# Nanobody variants against a Corynebacterium DUF3263 protein

The target is a DUF3263 domain-containing protein from Corynebacterium.

Target sequence: MPIHYLDLLAFEEKAPRSLGAKEEAIRELGLTPVRYYQMLNVAIDDPTVIAEYPLLTARLRRRRDTR

Starting nanobody sequence: EVQLVESGGGVVQPGGSLRLSCAASGFRVEYNRMYWYRQAAGIERELIASISISGSTSYVDSVKGRFTISRDNSENTMYLQMNSLRAEDTGLYYCAKVGFAKLPDAKYVEPYVAVWGQGTLVTVSS

Predicted starting complex, target first:
């Protein structure tokens, strides 16, 4: 199980709502915002992550898929 | 600049207690996985406790039930409460910030220690 995916979902759940504050916090993880969202898009399809974050992953998949 | 500063080490008798602090600057402890390590003389650094972004904790068997990792997000500080101390707990104690590894494979990223503190010495002696 990829512990870093669970950490990403935990971060997404707690992250500041302001885009600037969120991007600053993302850089503190050691990621660029582009890399963060790439990883998040993979993580929200992982069965273990979905089991732990069923509502958040569903919301994030909906946003990804309705563009 | 990212910095970690450990404090709270000292000399204590067996069965005693100490509380270590890890003050962070340059990042939020709330948004990062954090570790405690220790290093006894002649031994490699050993991971002993972890707190995740969600607040979930884990411990190695040798400290489970005796040590408690926690954090205070308003003080941007992580703690290690050490109870029932034994002589084998003597060593340097380090806090660490975990980052994501920079791997060539874009599909996978492994956690790694990105920043270390300077260490605080704990001596358990009678």
């Amino acid at each position: 199980m990829p512990i870093h995916y669970l950490d990403l979902l935990a971060f997404e759940e707690k992250a500041p709502r302001s885009l600037g504050a969120k991007e600053e916090a993302i850089r503190e993880l050691g990621l660029t915002p582009v890399r963060y969202y790439q990883m998040l898009n993979v993580a929200i399809d992982d069965p273990t992550v979905i089991a732990e974050y069923p509502l958040l992953t569903a919301r994030l998949r909906r946003r990804r898929d309705t563009r | 600049e990212v910095q970690l500063v450990e404090s709270g080490g000292g000399v204590v008798q067996p069965g005693g207690s100490l509380r270590l602090s890890c003050a962070a600057s340059g990042f939020r402890v709330e948004y990062n996985r954090m570790y405690w390590y220790r290093q006894a003389a002649g031994i490699e650094r050993e991971l002993i406790a972890s707190i995740s972004i969600s607040g979930s904790t884990s411990y190695v068997d040798s400290v489970k039930g005796r040590f408690t990792i926690s954090r205070d997000n308003s003080e941007n500080t992580m703690y290690l409460q050490m109870n029932s101390l034994r002589a084998e707990d003597t060593g340097l104690y380090y806090c660490a910030k975990v980052g994501f590894a920079k791997l060539p494979d874009a599909k996978y990223v492994e956690p790694y220690v990105a920043v270390w503190g300077q260490g605080t010495l704990v001596t358990v002696s009678s």

All structures and binding outcomes here are computer predictions, not measurements.

## A106G

Is the A106G variant a tighter or a looser binder than the starting design, our current lead? Neither: its predicted affinity is about the same. This position in the binder's CDR3 loop makes no steady target contact as alanine or glycine. Binder F100 gains a backbone-to-backbone hydrogen bond with target L29, to no evident benefit, and the lead stays.

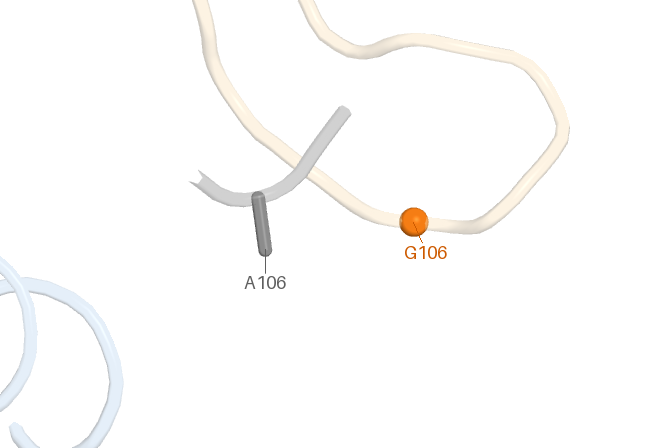
A106G with the old binder laid onto the new pose, the old side chain in gray and the new residue in orange, while target residues, blue in these close-ups, are too distant to appear. These views use one predicted model apiece and draw its polar contacts as dashes; only those that persist from model to model count as bonds in the text.

## R33A

Does the R33A variant bind more tightly than the current lead? No, predicted binding is weaker. In CDR1, R33 rests against target I3 and forms a salt bridge with target D7. Alanine has neither the reach nor the charge for that job, a likely explanation, although the variant yields no reliable structure to check. Arginine stays.

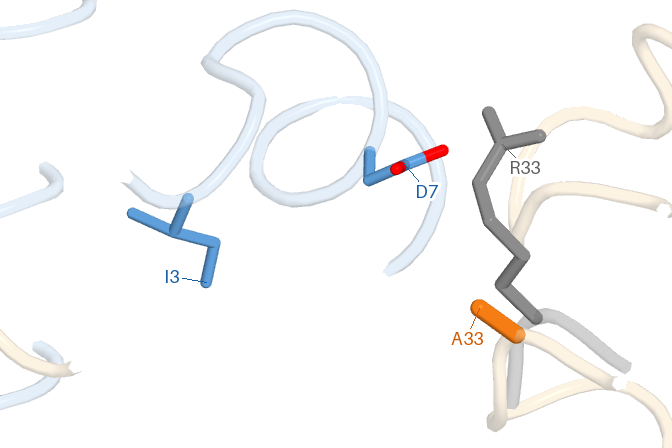
R33A beside target residues I3 and D7.

## Y108R

Would Y108R make the nanobody hold its target more tightly or more loosely? Neither; it is expected to bind about as well. Both the tyrosine and the arginine lack a lasting target contact at this CDR3 position, so the new charge apparently finds no partner. The lead is unchanged.

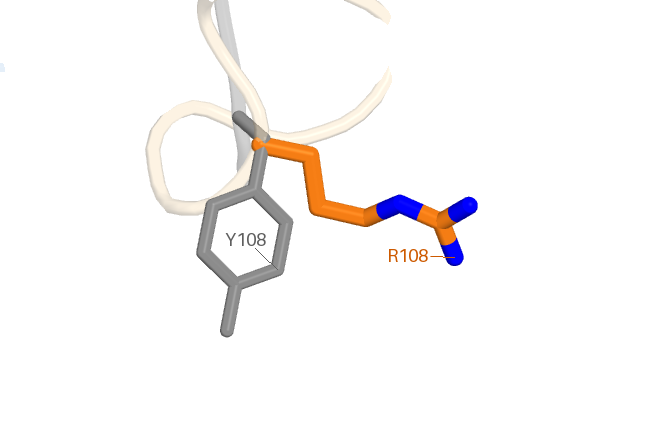
Y108R, with no target residue near enough to draw.

## S54F

How would binding shift if the binder took on S54F? It is predicted to weaken. The small CDR2 serine only grazes target A10 and Y53. A phenyl ring may be too bulky for that spot, but the variant cannot be placed on the target with confidence, so crowding remains a guess. Serine is kept.

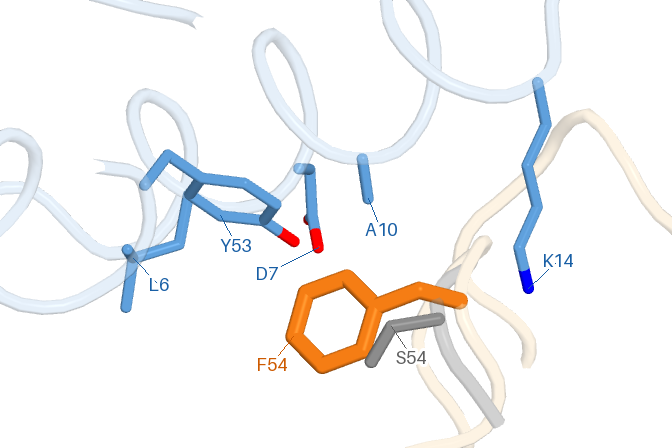
S54F with target residues L6, D7, A10, K14 and Y53.

## V109L

Is V109L a neutral change for binding? No, it is predicted to be beneficial. In CDR3, valine offers only a backbone hydrogen bond to target H4. Leucine keeps that bond and also settles against target H4, L8 and M39, suggesting that one extra carbon brings a largely nonpolar surface within reach.

Elsewhere, binder E30 gains a backbone hydrogen bond to target K14, while binder F100 gives up its contact with target M39. The V109L variant becomes the current lead.

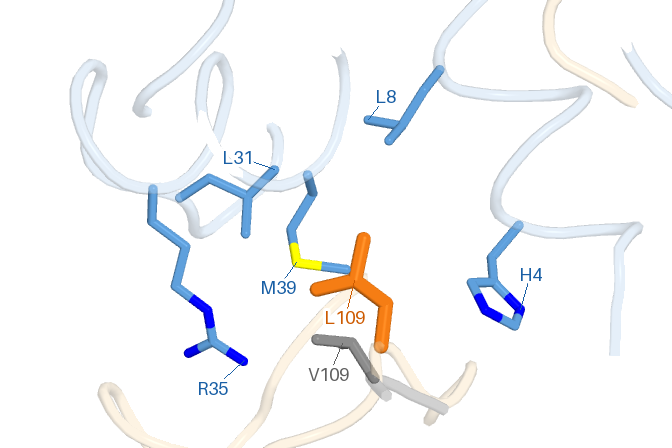
V109L among target residues H4, L8, L31, R35 and M39.

## S52N

Does the S52N variant retain, exceed or fall short of the current lead's binding? It falls short in the prediction. Serine and asparagine both just brush target D7 from CDR2. The losses lie elsewhere: binder E30 and I53 lose their backbone hydrogen bonds to target K14, and binder F100 leaves target L8. The larger amide may nudge the fit without adding a useful contact, and it is not carried forward.

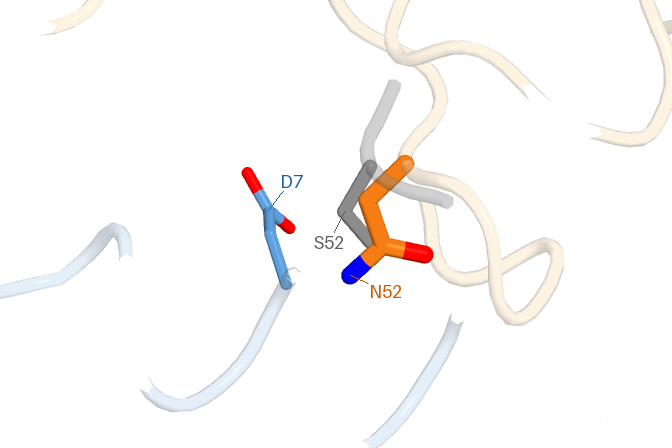
S52N next to target residue D7.

## A106G on the V109L lead

With L109 in place, is the A106G variant a tighter or a looser binder? Looser, as modelled. Binder A106 now makes a backbone hydrogen bond to target R35, whereas glycine holds no steady contact. The backbone bonds from binder E30 and I53 to target K14 also disappear. Binder F100 trades contact with target D7 for M39 and gains a backbone bond with target L29.

Glycine can make the same backbone bonds as alanine, so any effect is probably indirect, perhaps through this lead's loop shape. Alanine stays.

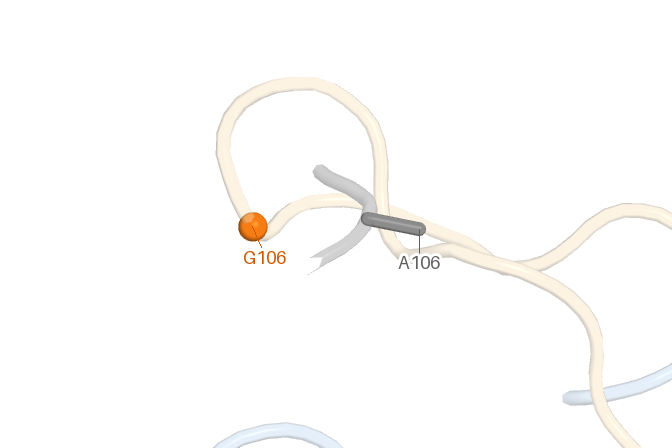
A106G with the old binder overlaid on the new pose and no target residue in drawing range.

## L103M

Does L103M tighten binding to the target? No, computed binding is essentially unchanged. The CDR3 leucine merely skims target R35, and methionine finds no stable contact, so little seems to be at stake. Binder F100 picks up its backbone bond with target L29, but the replacement is not adopted.

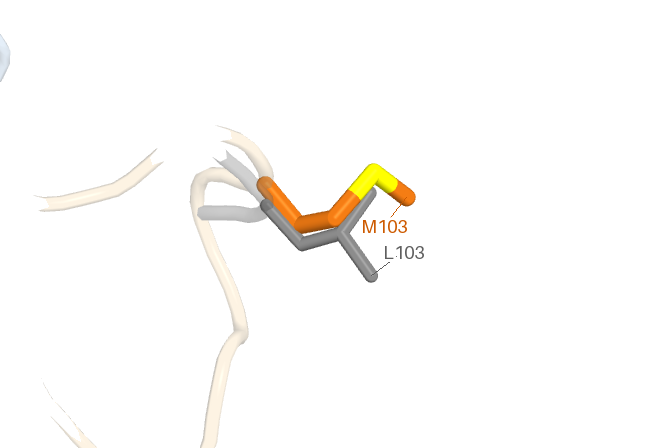
L103M, with no target residue close enough to show.

## S52Y

Would the S52Y variant bind more tightly or more loosely than the current lead? Far more tightly, according to the prediction. Where serine hardly reaches target D7, tyrosine lies against both I3 and D7 on the target helix. Since asparagine does harm here, the benefit plausibly comes from the reach and broad face of the ring, beyond simply being larger than serine.

The surroundings adjust too. Binder R33 stops packing against target I3 and hydrogen-bonds to target H4. Binder I53 and F100 gain backbone bonds to target D7 and L29, respectively, while binder E30 loses its bond to target K14. The current lead is now V109L+S52Y.

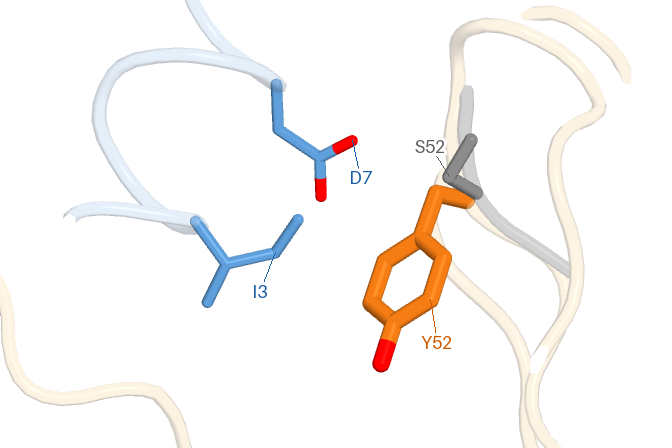
S52Y alongside target residues I3 and D7.

## Y108G

How would binding shift with Y108G? It is predicted to strengthen. The CDR3 tyrosine makes only glancing contact with target R35, glycine does the same with target R35 and M39, and binder F100 loses contact with target L8. These contacts do not explain the gain. Possibly glycine lets the loop take a shape that side chains disfavor. The current lead becomes V109L+S52Y+Y108G.

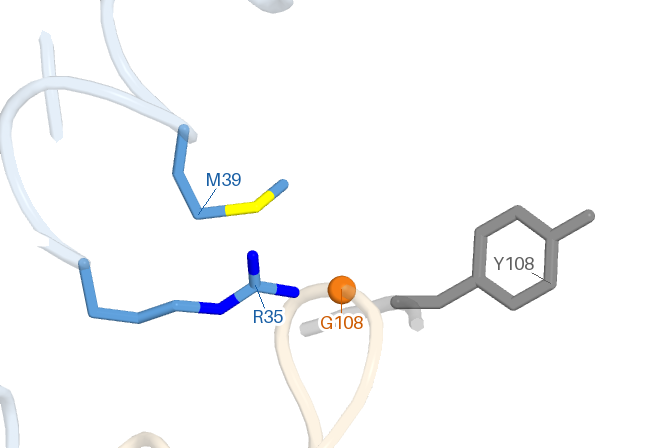
Y108G near target residues R35 and M39.

## R28F

Is R28F neutral as far as binding goes? Yes, neutral in the prediction. The CDR1 arginine makes a backbone hydrogen bond to target E28, which phenylalanine only brushes. Meanwhile, binder E30 gains packing against target K14, and binder R33 against target D7. The arginine forms no salt bridge with target E28, which may be why its charge is dispensable. The lead keeps R28.

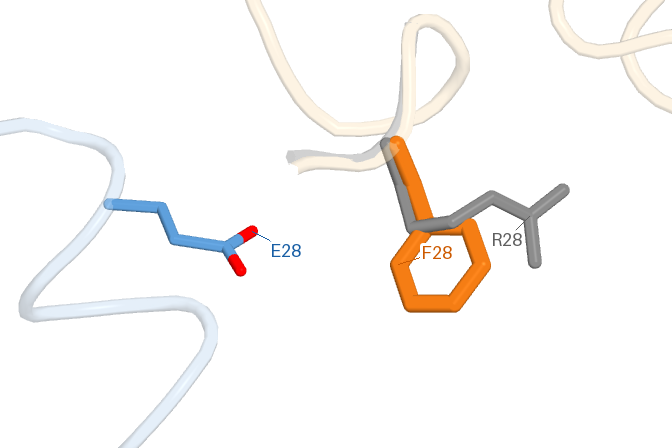
Binder replacement R28F beside target residue E28.

## F27H

Does the F27H variant retain, exceed or fall short of the lead's binding? It is predicted to retain it. Histidine leans on target E28 just as the CDR1 phenylalanine does, so a smaller, more polar ring seems to serve equally well. The lead does not change.

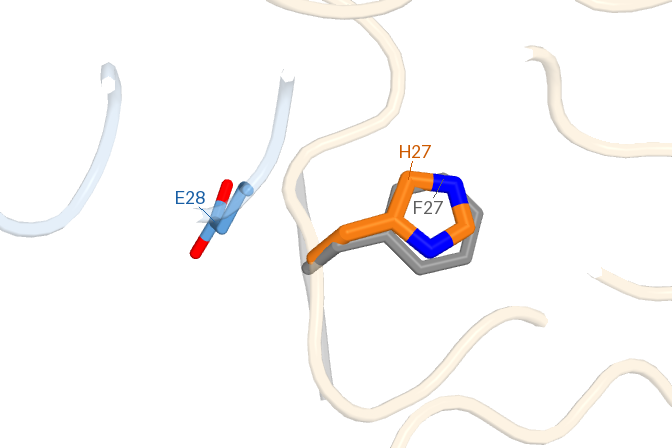
F27H next to target residue E28.

## F27N

Is the F27N variant a tighter or a looser binder than the current lead? Neither; modelled affinity is about level. Asparagine also rests on target E28, suggesting that this contact needs no ring at all. Binder N32 gains a hydrogen bond to that glutamate, binder K102 meets target M39, and binder F100 loses its packing against target L29. With no net gain, F27 stays.

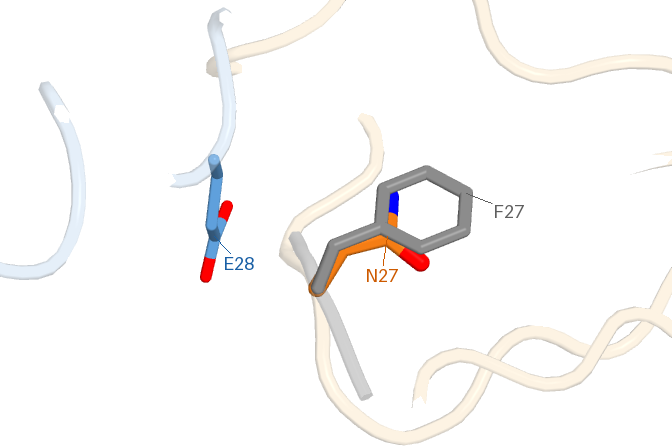
F27N with target residue E28.

## F100A

Does the F100A variant bind more tightly than the current lead? No, predicted binding is far weaker. From CDR3, F100 presses against target H4, D7, L29 and L31 and shares a backbone-to-backbone hydrogen bond with that L29. It thus bridges two separate stretches of the target chain, which a methyl group presumably cannot do. The alanine variant has no trustworthy bound structure and is set aside.

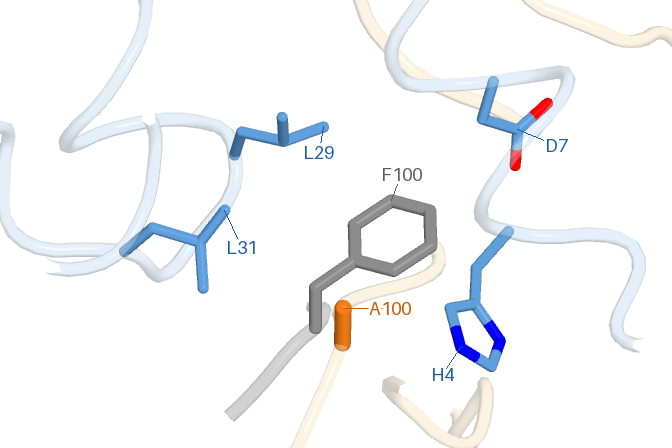
F100A among target residues H4, D7, L29 and L31.

## F100W

Would F100W make the nanobody bind more tightly or more loosely? More loosely, the prediction says. Tryptophan touches the same four target residues and preserves the backbone bond with target L29, so the contacts leave the drop unexplained. Its larger ring system may fit less comfortably in a space that suits phenylalanine. F100 is kept.

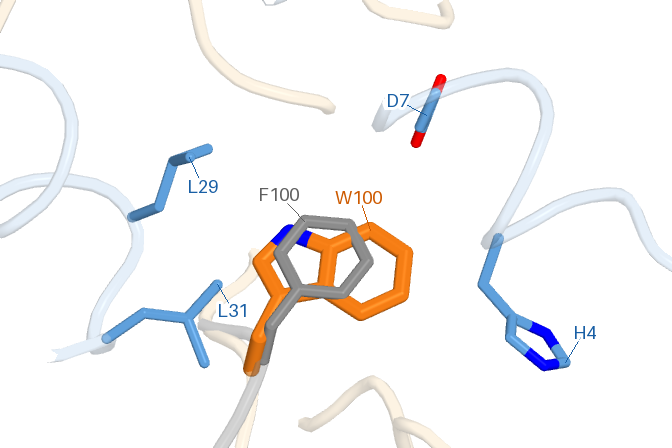
F100W with target residues H4, D7, L29 and L31.

## Y31H

How would binding shift if the binder took on Y31H? It is expected to weaken sharply. The CDR1 tyrosine spans target F11, K14, P16 and A25, whereas histidine holds only F11 and P16. The smaller, more polar ring probably covers too little of this mostly nonpolar patch. Tyrosine stays.

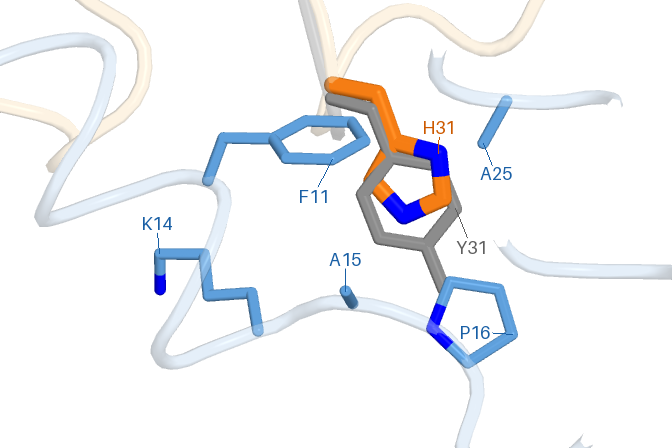
Y31H among target residues F11, K14, A15, P16 and A25.

## A106G on the V109L+S52Y+Y108G lead

Is A106G a neutral change in this lead? Yes, predicted binding is about the same. The backbone bond from binder A106 to target R35 is lost, and glycine only grazes target M39. Binder K102 gains a hydrogen bond to target Q38 and packing against M39, while binder F100 loses its packing against target L29.

Unlike in the V109L lead, no bonds to target K14 are lost. That, or the new contacts from binder K102, may account for the milder outcome. Alanine remains.

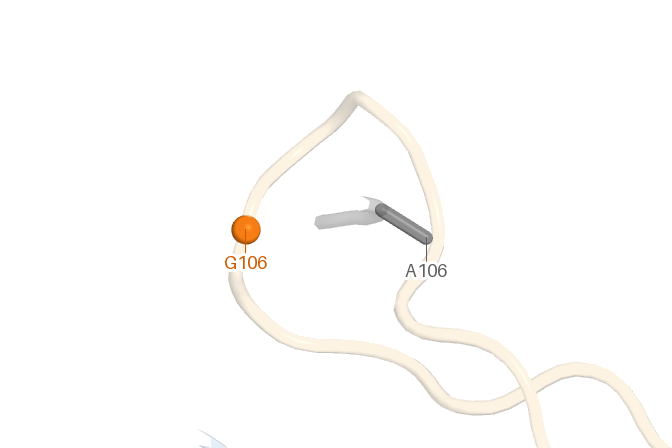
A106G with the old binder superposed on the new pose and no target residue near enough to appear.

## Y31W

Does the Y31W variant retain, exceed or fall short of the lead's binding? It retains it, as computed. Tryptophan still covers target F11, P16 and A25, and exchanges packing against target K14 for a hydrogen bond to its backbone. Binder R33 also gains packing against target D7. Taken with the histidine result, this suggests that the patch needs a large aromatic side chain. The lead keeps Y31.

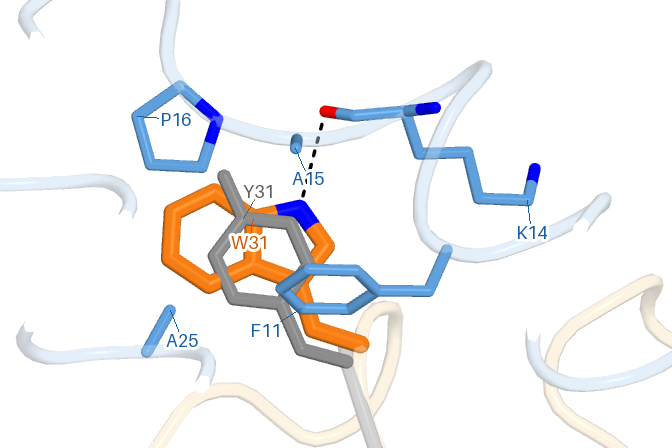
Y31W beside target residues F11, K14, A15, P16 and A25.

## G108N

Is the G108N variant a tighter or a looser binder than the current lead? Looser, by prediction. Glycine lightly touches target R35 and M39, and asparagine just as lightly touches target M1 and R35. Next door, binder L109 loses contact with target L31, although binder F100 regains target L8. Glycine is favored over both tyrosine and asparagine here, perhaps because its flexibility helps seat the neighboring leucine. G108 stays.

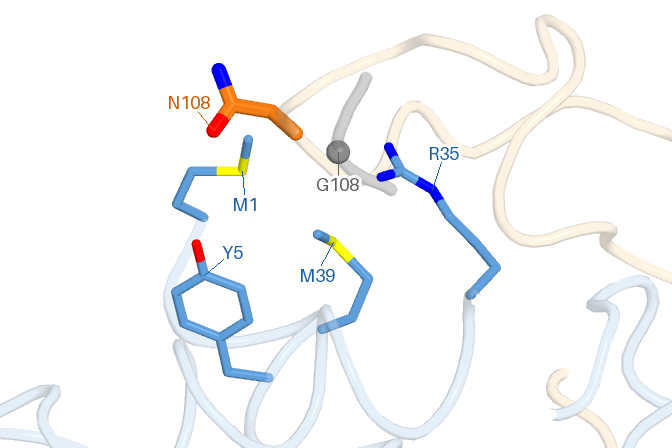
G108N near target residues M1, Y5, R35 and M39.

## S52Y+Y108G+V109L

The best design of the series carries S52Y+Y108G+V109L. It is predicted to bind far better than the starting nanobody, and its interface is modelled with confidence.

Its sequence: EVQLVESGGGVVQPGGSLRLSCAASGFRVEYNRMYWYRQAAGIERELIASIYISGSTSYVDSVKGRFTISRDNSENTMYLQMNSLRAEDTGLYYCAKVGFAKLPDAKGLEPYVAVWGQGTLVTVSS

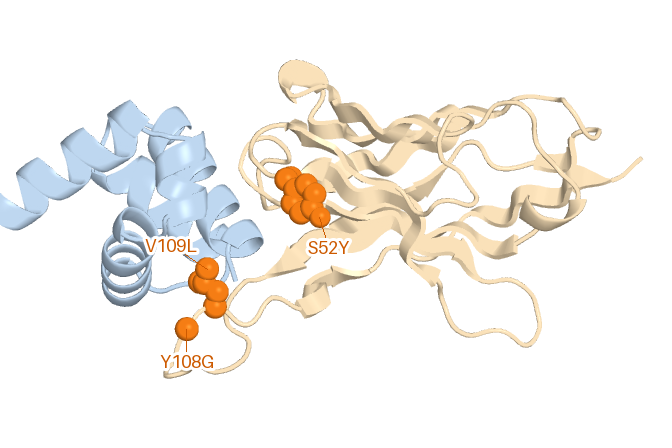
The whole final complex, with the target in pale blue, the binder in pale orange and the replacements S52Y, Y108G and V109L as orange spheres.

## What this target wants from a binder

The predictions favor aromatic and nonpolar side chains sized to fit a mostly helical surface. Binder position 100 does best with phenylalanine, bridging target H4, D7, L29 and L31. Position 31 needs a large aromatic, tyrosine or tryptophan, over target F11, P16 and A25. Tyrosine is favored at 52, against target I3 and D7, and leucine at 109, where it ends up against target H4, Y5, L8, L31 and M39.

Around these, the predictions favor arginine at binder position 33, pairing with target D7, and glycine at 108. Binder I53 also covers target D7, A10 and F11, though no variant tests it. Binder positions 27, 28 and 103 tolerate the replacements tried, while alanine is the safer choice at 106, where glycine is neutral or harmful depending on the lead.

The binder changes most worth avoiding, by predicted cost, are alanine at 100 and histidine at 31. The predictions also disfavor tryptophan at 100, alanine at 33, phenylalanine at 54, and asparagine at either 52 or 108.